User: Which surface of the target does this nanobody cover?

Expert: It covers a largely hydrophobic face of the bacterial ribosomal silencing factor RsfS, formed by strands and their neighboring loops and helices.

User: Here are the sequences, each numbered sequentially rather than by an antibody scheme.

Target: MDYFADQVPNRGIEELEQLAIDVARHLDELKADRIVVLRVREMIHISSFFILASGRSSRQVRMMGDSAERFLKPMHLPRLGFHGRDDARWFCLDHGEIVLHLFEQEAREYYDLENLWARAPRVEIEFRSSTISSEPEDAA

Starting nanobody: QVQLQESGGGLVQPGGSLRLSCAASGTTFSDMAVGWYRQAPGKERELVASIIVGRILLYAESVEGRFTISRDNVKNTLYLQMNSLKPEDTAMYYCRDIGRNSWGQGTQVTVSS

Structure prediction before any mutation:
């Protein structure tokens, strides 16, 4: 079970991107809103992706972060730290190459973070929940 | 509630160096995000450097390789080491505790002959 405890897998950017997408889809299953994956590799030397998402309450934000941490544990992407879990207005989980920023919805505007990362490219992700509830079907 | 006070600005020749300091009081700096911004005359305020979650360093492209952000948690102080300064670095520099959305008053850096 712990054969990999001595070494962290060396992942390329495409593998990390897919992992970030998988985390974003997990958050969507948990009913997170406004999920955004940012590719920050060109702006930051020691991290590759930020994942932003909103919950409707501090309880949902805490649950989202705890669930994401459990999702990432078997992927050998260790949590280096976390901040804001108890208050959960801004719950930040640092998994090294992937950093999650989880907000109670109103807190996201108060921190004005869109300007901080406005130039980072977005990873395009299709979520089943958004296409089912309100969007027309795309033409094949 | 955090109060931020910048210092270390001044007049310097091109190619010179300055070290900016930002002392926080009232509470400790946020571990989520802290940074330095600047505003040149006639321009919008822009991010220069930041520390995210206590370890991820983000720099504006125009200063990468020349500027270094760091923090001292014991002194509750954020630093910006500015090397190889150019006239285009002339601006008012602001410390921000991004996690608390708190700003300092700014310190002027002027790079000219």
């Amino acid at each position: 079970m712990d054969y990999f405890a001595d070494q962290v897998p060396n992942r390329g950017i495409e593998e990390l991107e897919q992992l970030a997408i998988d985390v974003a889809r997990h958050l969507d299953e948990l009913k997170a809103d406004r999920i955004v994956v940012l590719r920050v590799r060109e702006m930051i030397h020691i991290s590759s992706f930020f994942i932003l998402a909103s919950g409707r309450s501090s309880r949902q934000v805490r649950m989202m972060g705890d669930s994401a941490e459990r999702f990432l544990k078997p992927m050998h992407l260790p949590r280096l730290g976390f901040h804001g879990r108890d208050d959960a207005r801004w719950f930040c989980l640092d998994h090294g190459e992937i950093v999650l920023h989880l907000f109670e919805q109103e807190a996201r505007e108060y921190y004005d973070l869109e300007n901080l990362w406005a130039r980072a490219p977005r990873v395009e992700i299709e979520f089943r929940s958004s296409t089912i509830s309100s969007e027309p079907e795309d033409a094949a | 509630q955090v109060q931020l006070q910048e210092s270390g600005g001044g007049l310097v020749q091109p190619g010179g160096s300055l070290r900016l300091s930002c002392a926080a009081s009232g509470t400790t700096f946020s571990d989520m995000a802290v940074g330095w911004y600047r505003q040149a005359p006639g321009k919008e305020r822009e991010l220069v450097a930041s520390i995210i979650v206590g370890r991820i360093l983000l720099y504006a492209e125009s200063v990468e390789g020349r500027f270094t952000i760091s923090r001292d948690n014991v002194k509750n102080t954020l630093y910006l080491q500015m090397n190889s300064l150019k006239p285009e670095d002339t601006a008012m520099y602001y410390c921000r505790d991004i996690g608390r959305n708190s700003w300092g008053q700014g310190t002027q850096v002027t790079v000219s002959s």

Expert: All structures and binding effects here are computed, however plausible they look, and none is measured. The binder's CDR1 lies on target H83 and W90. Its CDR2 reaches M43, I44 and F50, and its R55 forms a salt bridge with target D94.

User: What does D31T/S50A/R100W do to the binder?

Expert: Predicted affinity is about unchanged. In CDR1, T31 hydrogen-bonds to target H83, where aspartate simply rested. A50 grazes target L116, while W100 loses arginine's faint contact with Y111. The starting design remains the running best.

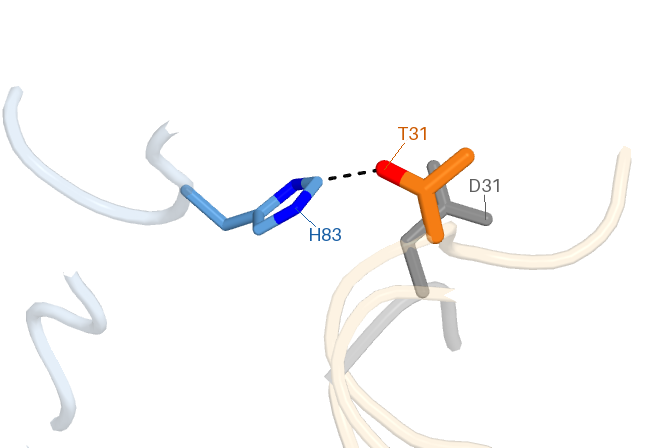
D31T beside target H83, with the old side chain gray, the new one orange and target residues blue. Only one of the repeated predictions is pictured each time, with dashes for its possible hydrogen bonds; the description keeps to bonds found in a majority of the models.

User: And R96N, in CDR3?

Expert: The calculation has no real preference. Arginine only brushes target Y111 and asparagine finds no steady partner, so there seems little to lose. R96 stays.

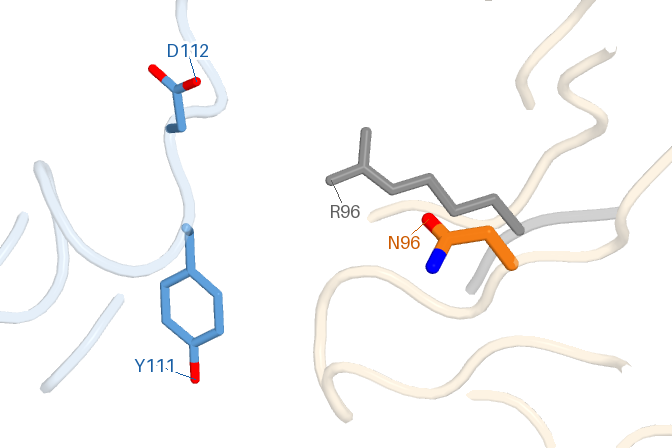
R96N with target Y111 and D112.

User: How about G99Y, also in CDR3?

Expert: It comes out ahead in the prediction and becomes the running best. Glycine skims target W90 and Y111, while tyrosine also reaches G84 and D87, all lightly. Binder M32 gains contact with target C92. The ring may occupy space that glycine leaves empty.

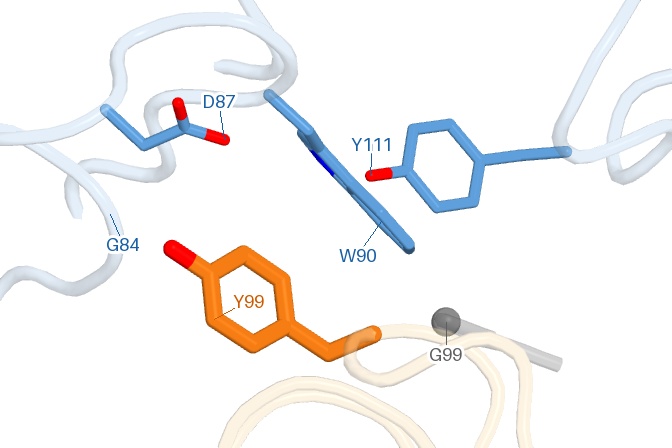
G99Y with target G84, D87, W90 and Y111.

User: What happens with I52V/Y59W/Y99L?

Expert: This design is far less likely to bind, by the model, and is dropped. Beforehand, CDR2's I52 lightly touches target W90, H101 and L113, Y59 grazes L116 and R119, and Y99 lies near W90. Afterward there is no reliable placement of the binder, so no single mutation can be blamed.

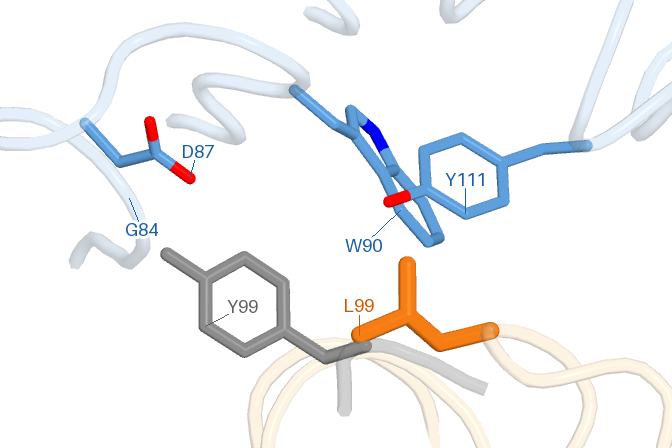
Y99L with target G84, D87, W90 and Y111.

User: What about I98L, in CDR3?

Expert: Predicted affinity decreases, so I98 stays. Isoleucine sits against target Y111 and L113, whereas leucine leans on W90. The different branching may cost a useful fit against the helical residues.

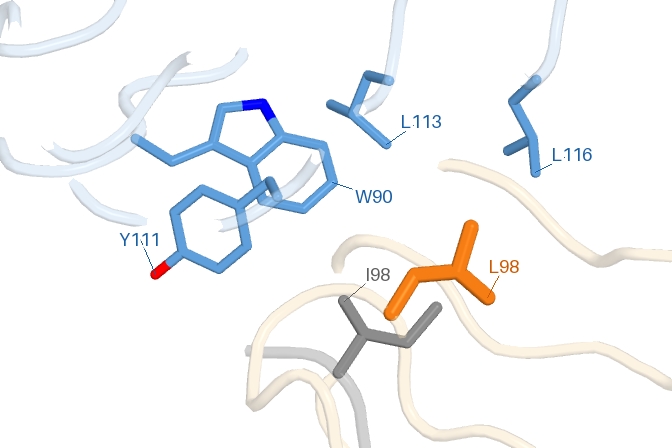
I98L with target W90, Y111, L113 and L116.

User: And R96K?

Expert: It comes out level with the running best and is not kept. Lysine preserves the charge but loses arginine's slight contacts with target Y110 and Y111, while binder Y59 gains a backbone hydrogen bond to R119. As with asparagine, position 96 appears to matter little.

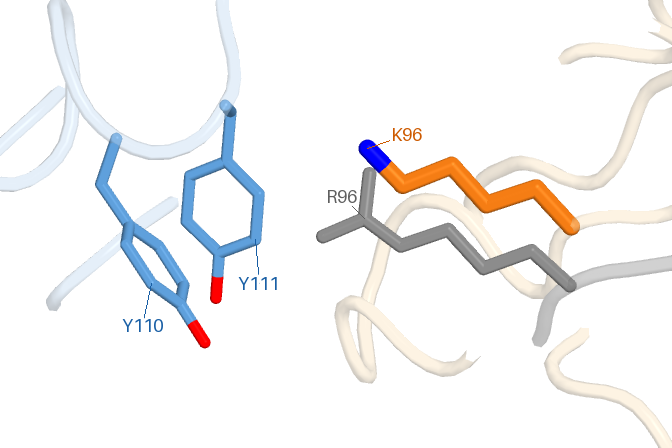
R96K with target Y110 and Y111.

User: How does A33L/I56L/L57T fare?

Expert: It is expected to be a much stronger binder, and all three mutations enter the running best. In CDR1, L33 offers target W90 a larger hydrophobic side chain. In CDR2, L56 keeps isoleucine's contacts with I44 and F50 and adds I46 and S47. T57 grazes M43 and I44, where leucine had no steady partner.

Nearby, binder I52 settles against F50, and L58 trades L116 for M43. Fuller hydrophobic packing is a plausible cause, though this design cannot apportion the credit.

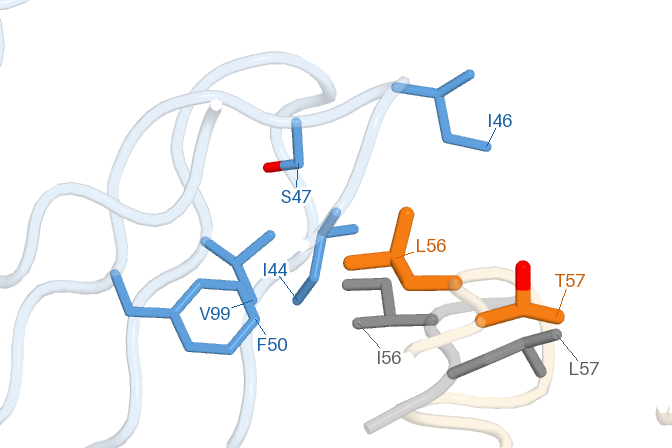
I56L/L57T with target I44, I46, S47, F50 and V99.

User: What does L33H do?

Expert: The calculation strongly disfavors it, and L33 stays. Histidine still meets target W90 and adds C92, but binder M32 loses W90, I52 loses F50 and V53 loses H83. A rigid, polar ring here probably disturbs its neighbors' packing.

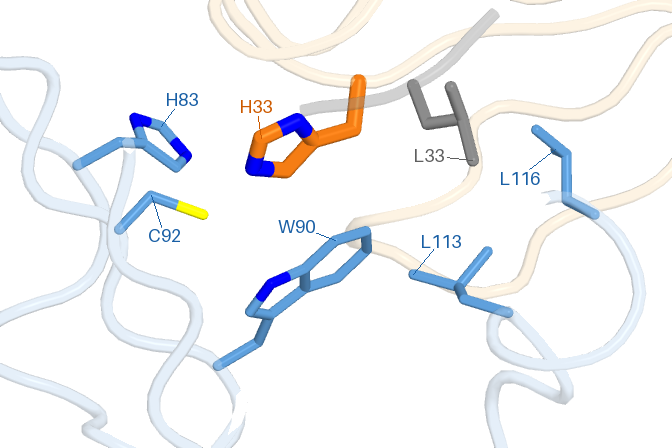
L33H with target H83, W90, C92, L113 and L116.

User: And Y99I?

Expert: It falls far behind in the prediction, so Y99 stays. In the running best, tyrosine lies against target W90 and Y111, with a backbone hydrogen bond to Y111. Isoleucine keeps both contacts but loses the bond, suggesting that hydrophobicity cannot replace the ring's shape and the loop position it supports.

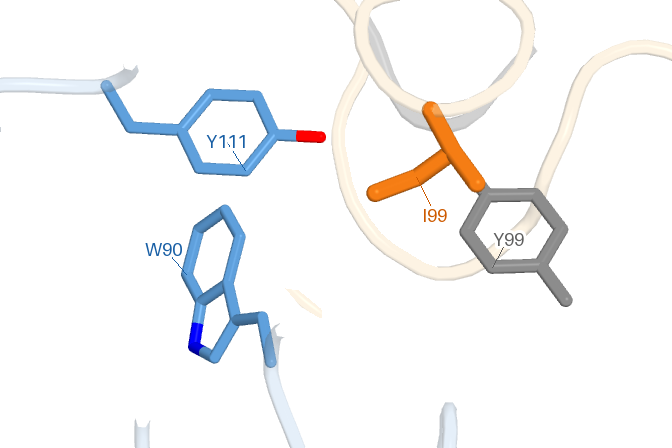
Y99I with target W90 and Y111, the old binder laid onto the new pose.

User: What about N101Y, in CDR3?

Expert: Predicted affinity increases, making this the running best. Asparagine hardly reaches target Y110, while tyrosine rests against it. The broad ring likely covers more of that aromatic helix residue.

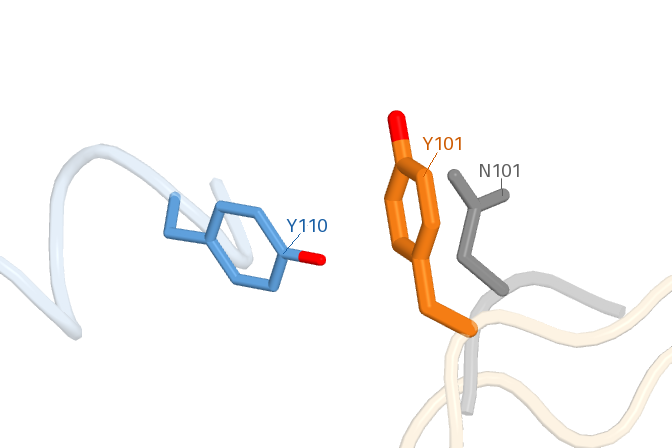
N101Y with target Y110.

User: How does I98F compare?

Expert: It is about as likely to bind, by the model, and I98 stays. Isoleucine now only brushes target Y111 and L116. Phenylalanine presses on L116, but binder R55 loses target L80, so gain and loss may cancel.

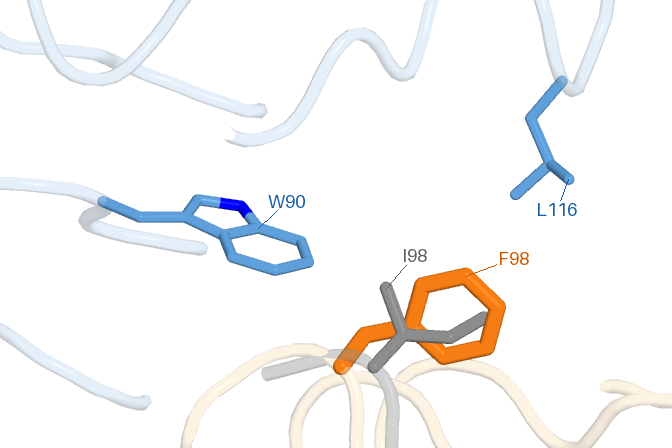
I98F with target W90 and L116.

User: And M32P, in CDR1?

Expert: The expectation is a much weaker binder, so M32 stays. Methionine spans target H83, W90 and C92, while proline misses C92. Binder I52 also loses W117, R55 loses L80, and Y59 loses its bond to R119. Proline's short reach and constrained backbone may shift the whole interface.

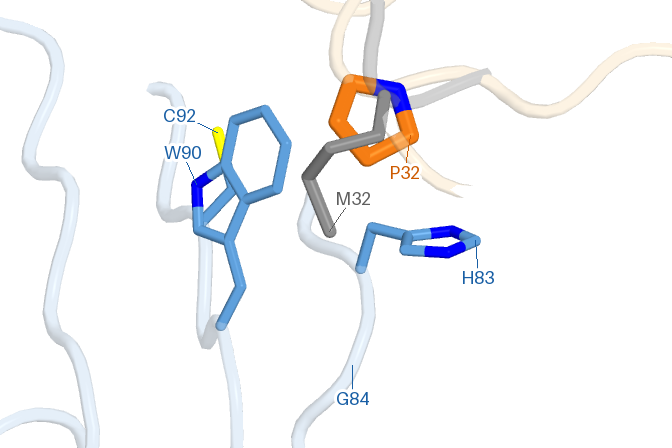
M32P with target H83, G84, W90 and C92.

User: What does L56I do?

Expert: Predicted affinity decreases sharply, and L56 stays. Isoleucine keeps target I44, I46 and F50 but exchanges S47 for W117. Binder I52 loses F50 and L58 slips from M43 and I44 to L116, and a new hydrogen bond from R96 to target Y110 does not compensate. This reversal isolates one member of the earlier A33L/I56L/L57T, and suggests that leucine's shape helps seat CDR2.

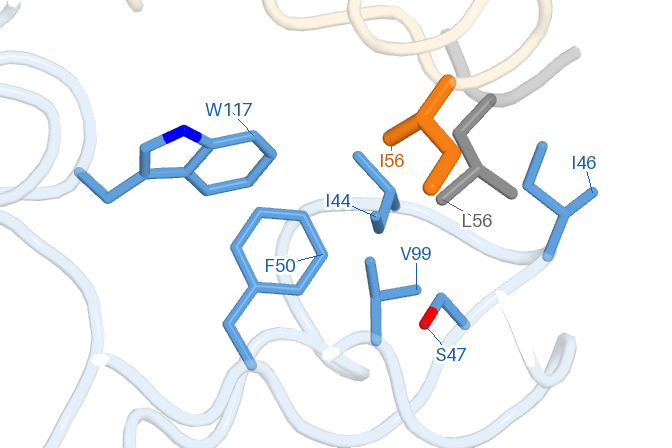
L56I with target I44, I46, S47, F50, V99 and W117.

User: How about R55P/Y99R/Y101K?

Expert: It is heavily disfavored by the calculation and is dropped. No trustworthy pose emerges. Proline cannot supply R55's salt bridge to target D94 or its hydrogen bond to the G96 backbone, and charged chains replace the rings facing W90 and Y110. Any of these could contribute.

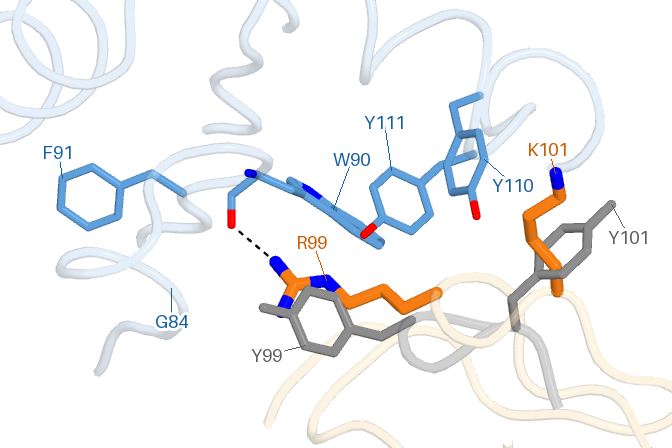
Y99R/Y101K with target G84, W90, F91, Y110 and Y111.

User: And D31Y/Y59W/Y101F?

Expert: This design comes out far behind in the prediction and is not kept. Y31 loses aspartate's contact with target H83, and binder R55 loses its bond to G96. W59 retains the backbone bond to R119, while F101 keeps Y110 and adds Y111. The lost contacts may matter, but the mutations' effects cannot be separated.

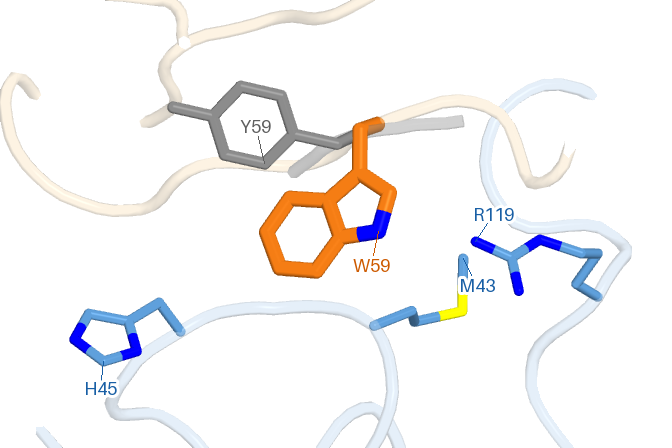
Y59W with target M43, H45 and R119.

User: What happens with L56Y?

Expert: Binding becomes much less likely, by the model, so L56 stays. Tyrosine keeps target I44, I46 and S47, reaches V99 and hydrogen-bonds to D94. However, it leaves F50, and binder R55 loses its bond to G96. The long ring may intrude on R55's polar site.

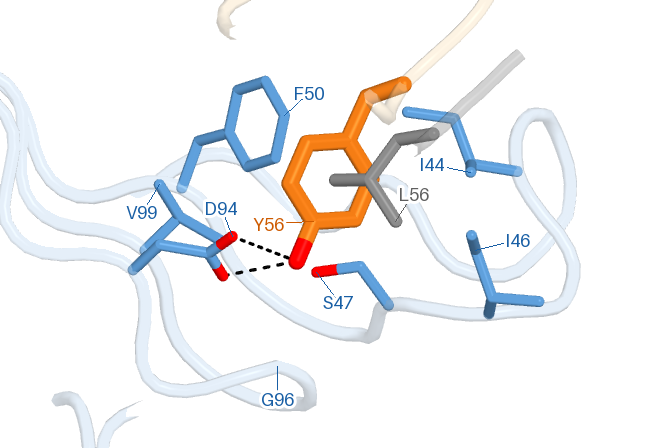
L56Y with target I44, I46, S47, F50, D94, G96 and V99.

User: Which design is best overall?

Expert: The one carrying A33L/I56L/L57T/G99Y/N101Y. It is expected to be a much stronger binder than the start, with a confidently modelled interface.

Final sequence: QVQLQESGGGLVQPGGSLRLSCAASGTTFSDMLVGWYRQAPGKERELVASIIVGRLTLYAESVEGRFTISRDNVKNTLYLQMNSLKPEDTAMYYCRDIYRYSWGQGTQVTVSS

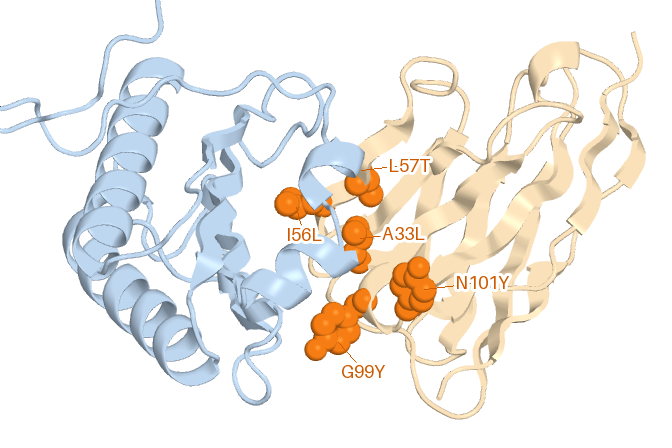
The whole final complex, with the target pale blue, the binder pale orange and side chains that differ from the start as orange spheres.

User: So what does this target want from a binder?

Expert: The predictions favor well-fitted hydrophobic side chains. Binder L56 suits target I44, I46, S47 and F50, with I52 and L58 packing alongside. M32 and L33 cover W90, and M32 also reaches H83 and C92. In CDR3, tyrosine is favored at 99, against target W90 and Y111, and at 101, against Y110.

Polar contacts accompany this packing: binder R55 meets target D94 and G96, and Y59 and framework E61 meet R119, though no single mutation tests their worth. Position 96 tolerates asparagine or lysine, and 98 tolerates phenylalanine.

The predictions argue against proline at 32, histidine at 33, isoleucine or tyrosine at 56, leucine at 98 and isoleucine at 99. Above all, they favor side chains that fit their own site while leaving their neighbors' contacts intact.